Engineer: The target is lipoprotein LpqN from Actinomycetes: MFRFAVPTVLTAVLISGCAGTNGSTPAATSLPGFPAQPTSTSTTAPPSAKAAPDYQKLLVTADDLSDTEDTFHQQSVQSQPDGVPGASAFFVNDEDTRAISSVVLIYPDAATAAATLKQAQATLPSLVAGGTPQPIAVGSGGIVVRGAKPEEDKSVTLMFFTVDRALVRLEFQSAIGDPTTDQFVTNVGKMQAIALRTGLATAL

The starting minibinder is: RRHRRPSRRNRNLVRLILRLLRRYLRHRGRLSSEEPRVLSLDEDVDVTVSRIPGTNRYTVSFTVDGDEYVFVLDIR

A model of the two together, with the target as the first chain:
Amino acid sequence: MFRFAVPTVLTAVLISGCAGTNGSTPAATSLPGFPAQPTSTSTTAPPSAKAAPDYQKLLVTADDLSDTEDTFHQQSVQSQPDGVPGASAFFVNDEDTRAISSVVLIYPDAATAAATLKQAQATLPSLVAGGTPQPIAVGSGGIVVRGAKPEEDKSVTLMFFTVDRALVRLEFQSAIGDPTTDQFVTNVGKMQAIALRTGLATAL
Amino acid sequence: RRHRRPSRRNRNLVRLILRLLRRYLRHRGRLSSEEPRVLSLDEDVDVTVSRIPGTNRYTVSFTVDGDEYVFVLDIR
Repeated sequence: MFRFAVPTVLTAVLISGCAGTNGSTPAATSLPGFPAQPTSTSTTAPPSAKAAPDYQKLLVTADDLSDTEDTFHQQSVQSQPDGVPGASAFFVNDEDTRAISSVVLIYPDAATAAATLKQAQATLPSLVAGGTPQPIAVGSGGIVVRGAKPEEDKSVTLMFFTVDRALVRLEFQSAIGDPTTDQFVTNVGKMQAIALRTGLATAL
Repeated sequence: RRHRRPSRRNRNLVRLILRLLRRYLRHRGRLSSEEPRVLSLDEDVDVTVSRIPGTNRYTVSFTVDGDEYVFVLDIR
């Protein structure tokens, strides 16, 4: 009595997950004079950062942003975003339900920063769905747009202002239907403006 | 002048102002003037800074949302 095993044709179907780029990274939003910044960015250290002033100290910190409602962590920080003098940082709360992007760009003079802000304003309708730009009493020329990024399923508040030769973009992300409060947005904008007013004088 | 604790709402802003003033005063070096200096940090935030004579300590005062704050900073 022999045992005969029939060979079974086993089709191994490899289930490829979503391969390729980080699919959770939102589409980059570009403004004239502002680098595109994904919501989550690994810090890539330049091989030799030489001679550039350290503008990262001008950024608000995770501790500045954190309160009893939300604790933020800095997920990334970058000098010279897209080769432009300045710094940027990305923050996420403990629950990963809120994110804050801060971009500070340093121009040769205040007139250049103001002109760049004006150019950035022209692109606002393409960046945030359903929002109308409104003035905000933060820095010089402060403007804010509240709306959504539907492709990312997020509520978004986007704020721009200048402080002397510095141009600031702040972006606040949260769940649809849970926009960042106006008070928090204004407070963060004021903190970033104050950091620039004290830091630009000493950084020079 | 009375030392006041920040309200919960103002806590982050007051804490940030103090951190930045310490950095500013450390980098600037000692103020040689006996007169108080006023630093305009925001439309609604002016900081008065004066050195306590013979020390590395500074009295700083400012108003946030109508609340007055006075602190003594030791700079070294």

All structures and outcomes here are model predictions, untested by experiment.

The first trial is Arg19His. In the binder's first helix, Arg19 forms a salt bridge with the target's Asp64. What happens?

Analyst: Predicted binding is greatly reduced, and the model cannot place the binder reliably. Histidine is shorter and mostly uncharged, so it probably cannot sustain that bridge.

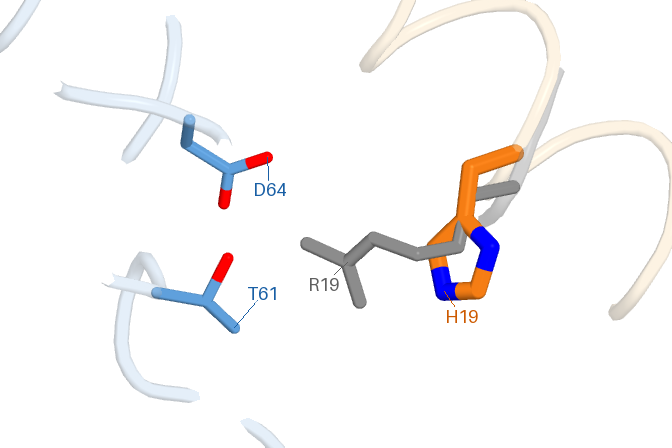
Arg19His near Thr61 and Asp64, with the old side chain gray, the new one orange and target residues blue. Only one of the repeated predictions is pictured each time, with dashes for its possible hydrogen bonds; the text goes by what most predictions agree on, which may be fewer bonds.

Engineer: What about Arg19Asn, at the same salt bridge?

Analyst: It also ranks far worse, with no dependable pose. Both replacements suggest that the target's Asp64 needs a long, positively charged partner here.

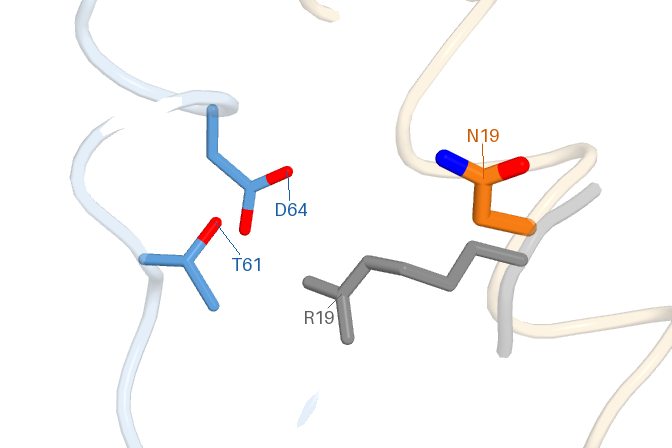
Arg19Asn beside the target's Thr61 and Asp64.

Engineer: Earlier in that helix, Arg9 rests against the target's Gln183. How does Arg9Ser fare?

Analyst: Predicted affinity is about unchanged, so the parent stays. Serine hydrogen-bonds to the target's Gln183 and Asn187, and binder Arg8 gains a salt bridge to target Asp67. Arginine seems dispensable at position 9.

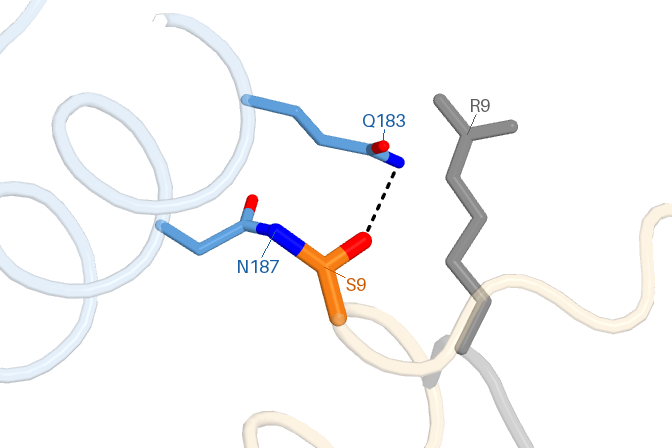
Arg9Ser with the target's Gln183 and Asn187.

Engineer: Next come Leu16Lys, Arg23Pro and Leu41Ile together. On the target, Leu16 touches Asp64, Met191 and Ile194, and Arg23 hydrogen-bonds to the Lys57 backbone. Leu41, in the binder's first strand, touches target Ile194 and Thr198 and makes a backbone hydrogen bond to Arg197.

Analyst: The modelled interaction gets much weaker, and the binder's placement becomes uncertain. Proline could disrupt the helix, and lysine puts charge against nonpolar side chains, but neither effect is isolated.

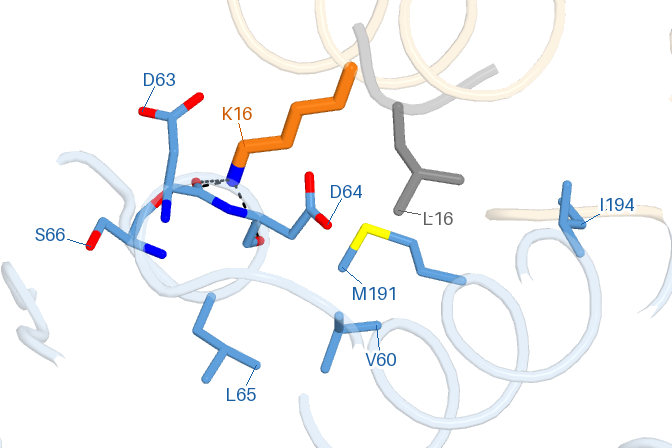
Leu16Lys among target residues including Asp64, Met191 and Ile194.

Engineer: And Arg8Phe, Leu16Arg and Leu41Phe? Both leucines start with those same contacts, while Arg8 hydrogen-bonds to the target's Thr68 and pairs with its Glu69.

Analyst: That scores far below the parent, without a trustworthy pose. Lost polar contacts, a partly buried charge or crowding at position 41 could each contribute.

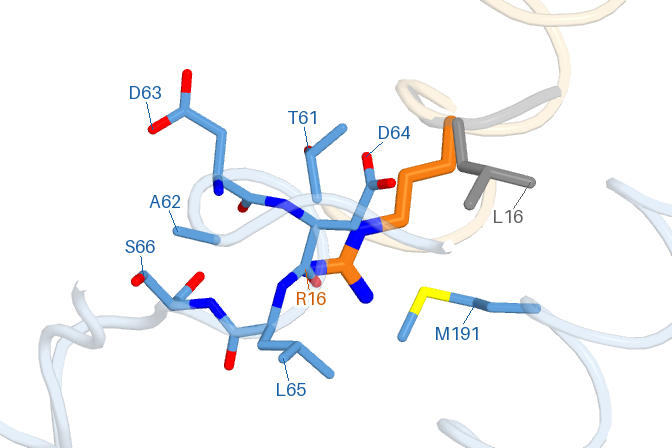
Leu16Arg laid onto the parent's pose, near target Asp64, Leu65 and Met191.

Engineer: Helical Leu20 lies against the target's Ile194, Ala195 and Thr198. What does Leu20Gln do?

Analyst: Predicted binding is greatly improved, making this the new parent. Glutamine keeps those contacts and adds a hydrogen bond to Thr198, so it probably suits the polar edge of a nonpolar patch. Elsewhere contacts shift: binder Asp42 gains a bond to the target's Gly139 backbone, while binder Arg23 loses its bond to target Lys57.

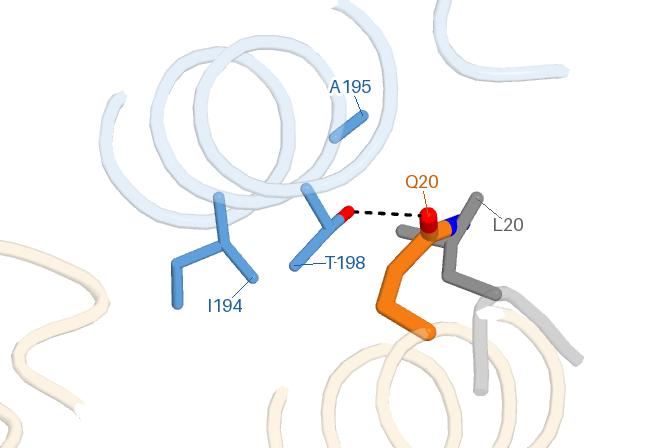
Leu20Gln with the target's Ile194, Ala195 and Thr198.

Engineer: Now take His27Ser, Ser40Glu and Asp42Thr. Helical His27 touches target Thr202, and Ser40, in the first strand, grazes target Arg197. Asp42 meets the target's Val138 and Gly139 and forms a salt bridge with its Lys190.

Analyst: Predicted affinity decreases sharply. Ser27 loses hold of the target, Glu40 still only brushes Arg197, and Thr42 trades the aspartate's contacts for one with Ile194. The lost salt bridge is a plausible cause, though the mutations are not separated.

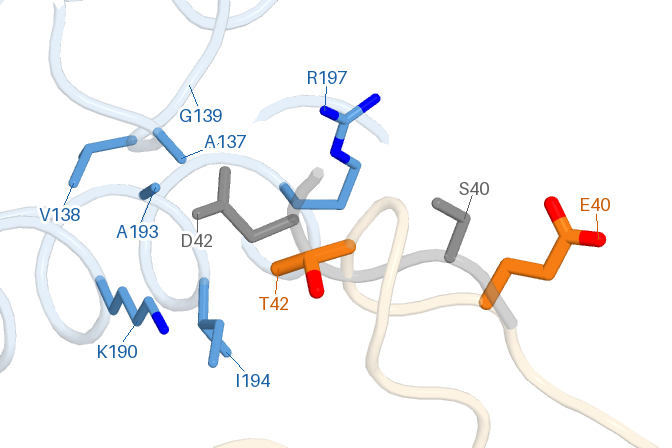
Asp42Thr and Ser40Glu near target Val138, Gly139, Lys190 and Arg197.

Engineer: How about Leu16Ile, Arg19Glu and Leu41Phe? Leu16 sits against target Asp64, Met191 and Ile194, Arg19 pairs with Asp64, and Leu41 contacts Ile194 and Arg197.

Analyst: The variant ranks far worse, and no convincing complex emerges. Glutamate would likely repel Asp64, which fits the earlier Arg19 results, but the other mutations may also hurt.

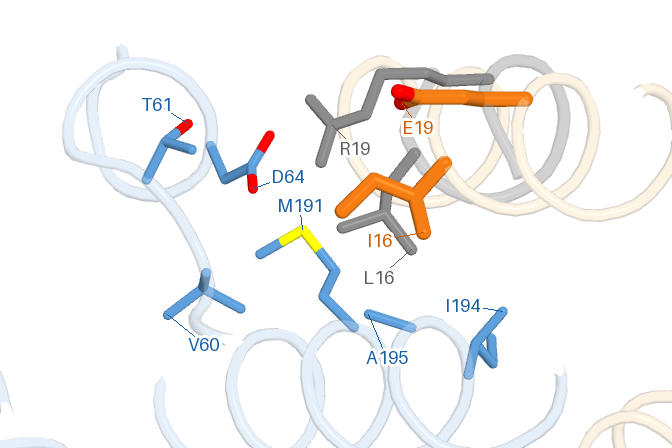
Leu16Ile and Arg19Glu near target Asp64, Met191 and Ile194.

Engineer: Another trial combines Leu16Ile with Asp42Ser and Asp65Ala. Leu16 and Asp42 start as before, and the binder's loop residue Asp65 just brushes target Gln183.

Analyst: Predicted binding is heavily reduced. On the target, Ile16 retains only Met191, Ser42 loses the Lys190 bridge and Gly139 bond, and Ala65 makes no lasting contact. Isoleucine's early branching may fit poorly, or the lost charge pair may dominate.

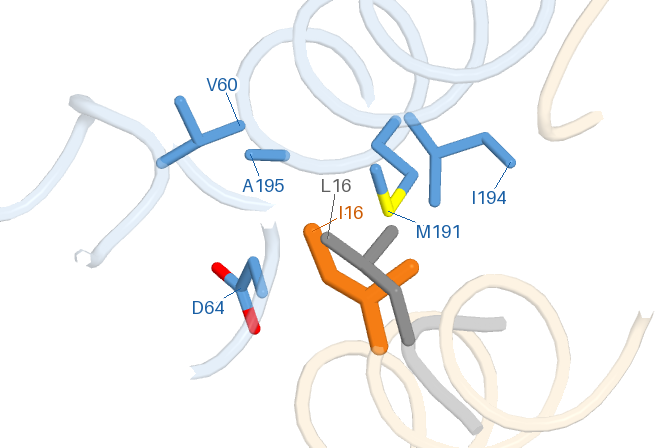
Leu16Ile with target residues including Asp64, Met191 and Ile194.

Engineer: What of Leu16His alone, at that spot between the target's Asp64, Met191 and Ile194?

Analyst: The modelled interaction gets stronger, and this becomes the parent. Histidine preserves the packing and hydrogen-bonds to Asp64 and the Met191 backbone. A compact polar ring seems to serve both sides of this mixed site. Binder Arg23 also bonds to the backbones of target Lys57 and Ala195.

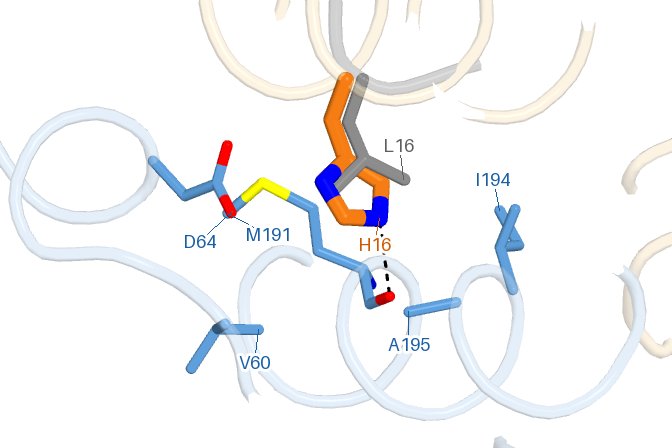
Leu16His amid the target's Asp64, Met191, Ile194 and Ala195.

Engineer: Binder Asp65 now hydrogen-bonds to target Gln183. What follows from Asp65Lys?

Analyst: Predicted affinity decreases. Lysine bonds to target Asn187 instead, while binder Asn10 loses its own bond to that residue and binder Leu13 loses contact with target Lys190. The longer, positive side chain may disturb its neighbours.

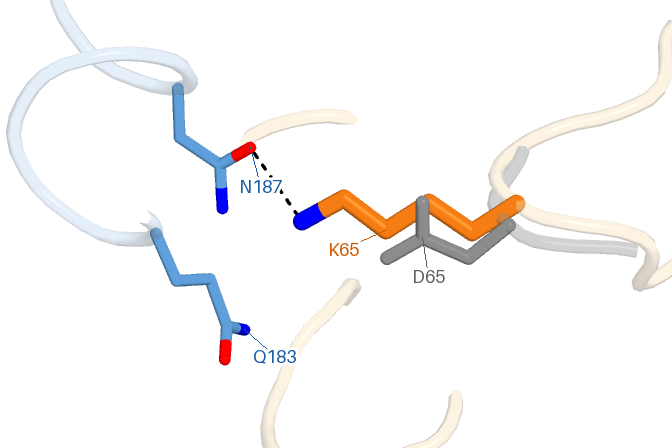
Asp65Lys beside the target's Gln183 and Asn187.

Engineer: And Val72Glu? Val72, in the binder's fourth strand, makes no regular contact with the target.

Analyst: It scores level with the parent and is not kept. Glutamate stays clear of the target too. Binder Arg4 gains a salt bridge to target Asp67, without evident benefit.

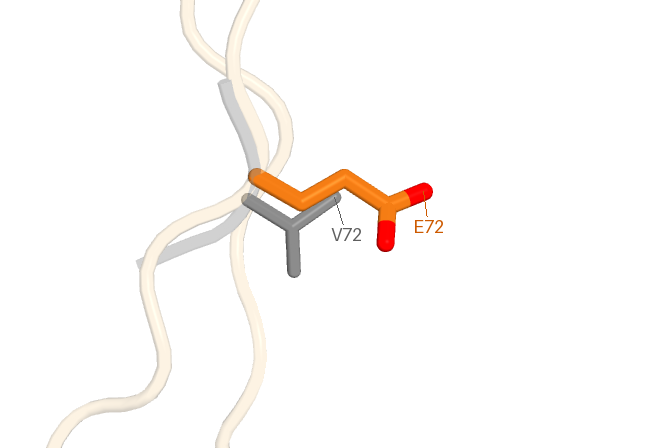
Val72Glu, with no target residue near enough to draw.

Engineer: Consider Arg9Glu, His27Glu and Leu31Tyr. Arg9 touches target Gln183, His27 touches target Thr202, and Leu31 sits in a loop off the interface.

Analyst: Predicted binding is improved, and all three pass into the parent. Glu9 still touches Gln183 and makes a backbone hydrogen bond to target Asn187, while Glu27 and Tyr31 have no consistent target partner. Binder Arg28 gains a bond to the target's Ala201 backbone, and Leu41 loses its bond to target Arg197. Glutamates might ease repulsion along this arginine-rich helix, but no single mutation can be credited.

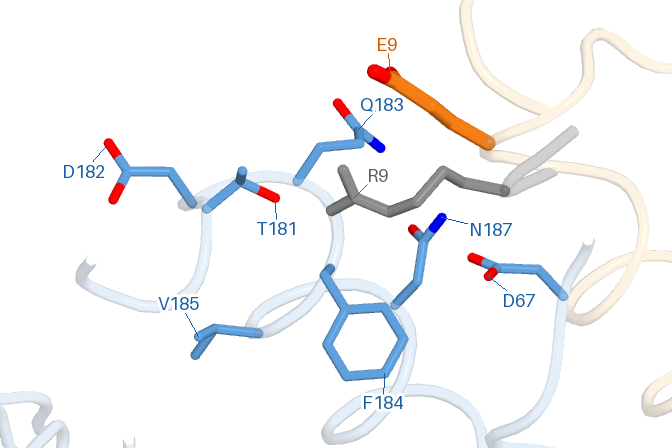
Arg9Glu near target residues including Gln183 and Asn187.

Engineer: Glu43, in a binder loop, leans against target Ala137. How does Glu43Pro compare?

Analyst: Predicted affinity holds steady, so the parent remains. Proline keeps that contact, adds target Gly139 and makes a backbone hydrogen bond with target Lys190. Extra contacts evidently need not bring a gain.

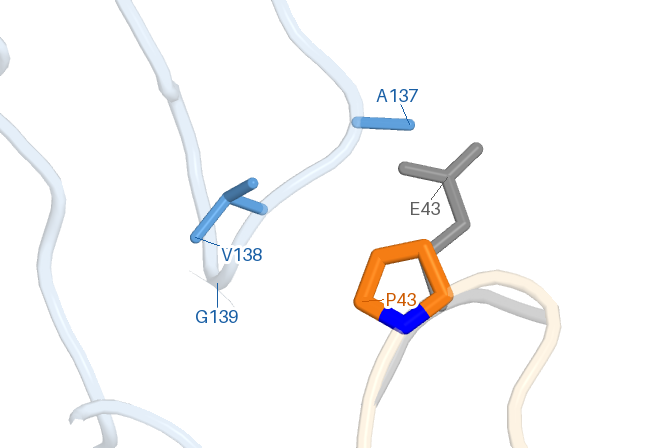
Glu43Pro with the target's Ala137, Val138 and Gly139.

Engineer: And Ser40Pro, where the serine only skims the target's Arg197 and Leu204?

Analyst: It ranks about the same and is set aside. Proline settles against Leu204, while binder Arg28 loses its bond to target Ala201, so the effects may cancel.

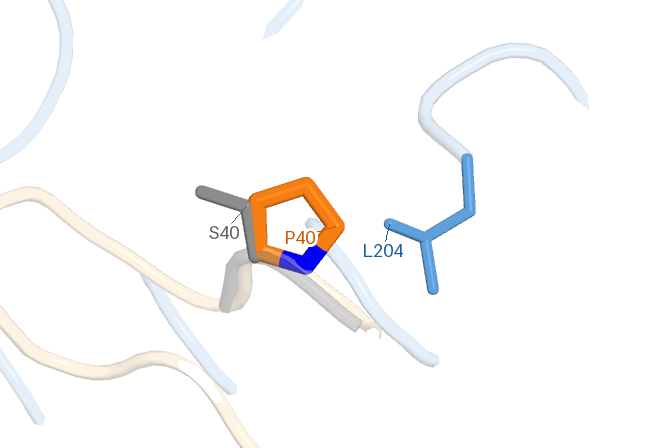
Ser40Pro next to the target's Leu204.

Engineer: What about Leu13Pro, Gln20Gly and Glu43Gln? On the target, helical Leu13 touches Asn187 and Lys190, Gln20 meets Ile194, Ala195 and Thr198, and Glu43 touches Ala137.

Analyst: The modelled interaction gets far weaker, with no reliable placement. Proline and glycine both tend to destabilize helices, and glycine also removes the side-chain bond to Thr198. Their individual shares are unknown.

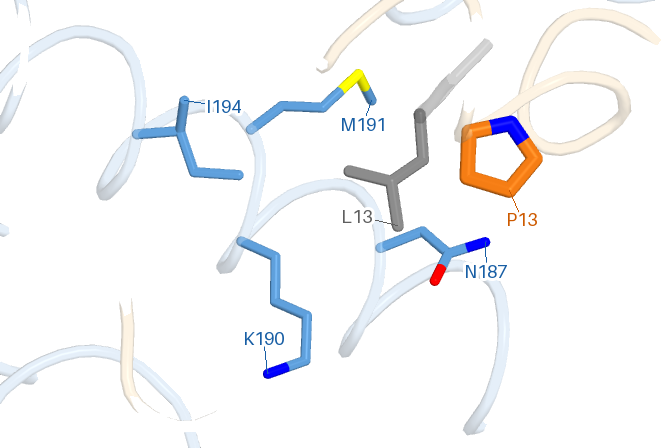
Leu13Pro laid onto the parent's pose, near target Asn187, Lys190, Met191 and Ile194.

Engineer: Does His3Asn matter? His3 lies in the binder's opening loop, without a stable target partner.

Analyst: Predicted binding is essentially unchanged, and the parent stands. Asparagine finds no partner either. Binder Arg28 loses its bond to target Ala201 here too, suggesting that bond contributes little.

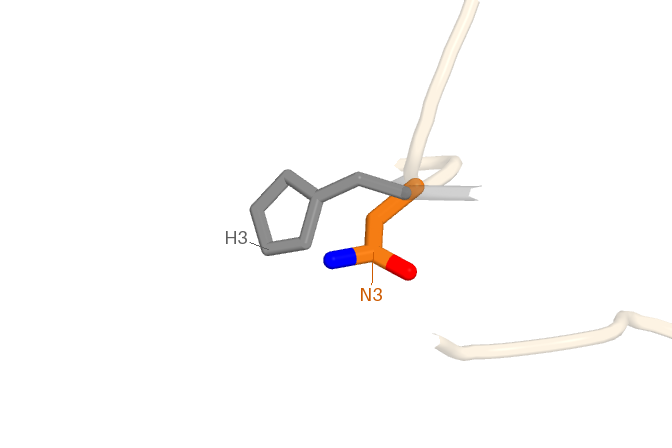
His3Asn, with no target residue within drawing range.

Engineer: And Val38Thr, at a first-strand position that does not engage the target?

Analyst: It scores on a par with the parent and is not carried forward. Threonine is similar in shape and likewise stays off the interface.

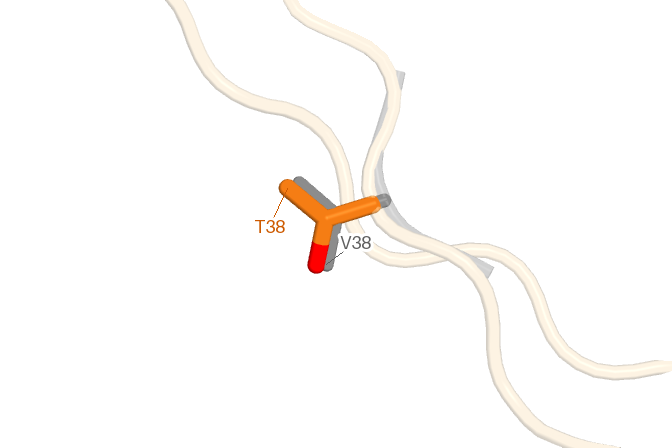
Val38Thr, with no target residue close enough to show.

Engineer: Which design comes out best?

Analyst: The one carrying Leu20Gln, Leu16His, Arg9Glu, His27Glu and Leu31Tyr. It ranks far better than the start, and its interface is predicted with confidence.

Its sequence is: RRHRRPSRENRNLVRHILRQLRRYLRERGRYSSEEPRVLSLDEDVDVTVSRIPGTNRYTVSFTVDGDEYVFVLDIR

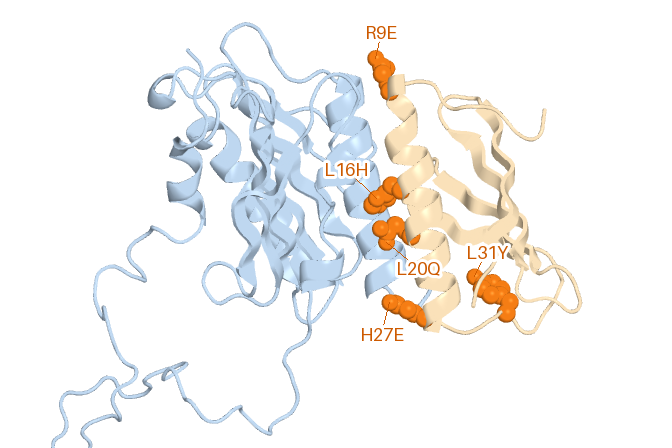
The final complex, with the target pale blue, the binder pale orange and side chains that differ from the start as orange spheres.

Engineer: So what does this target want from a binder?

Analyst: The predictions favor an unbroken helix spanning the target's Asp64 and its Met191, Ile194 and Thr198 surface. Binder position 19 does best with arginine facing Asp64. Positions 16 and 20 favor side chains that both pack and hydrogen-bond, with histidine and glutamine each outranking leucine. Binder Leu13, Ile17 and Leu41 supply nonpolar contact around target Lys190 and Ile194, though none is tested alone.

Aspartate looks worth keeping at binder position 42, opposite target Lys190, on the evidence of combined mutations. Binder positions 3, 9, 38, 40, 43 and 72 tolerate the single substitutions tried. The predictions argue against shortening or neutralizing Arg19 and against lysine at 65. More tentatively, they disfavor lysine, arginine or isoleucine at 16, and proline or glycine within the binding helix.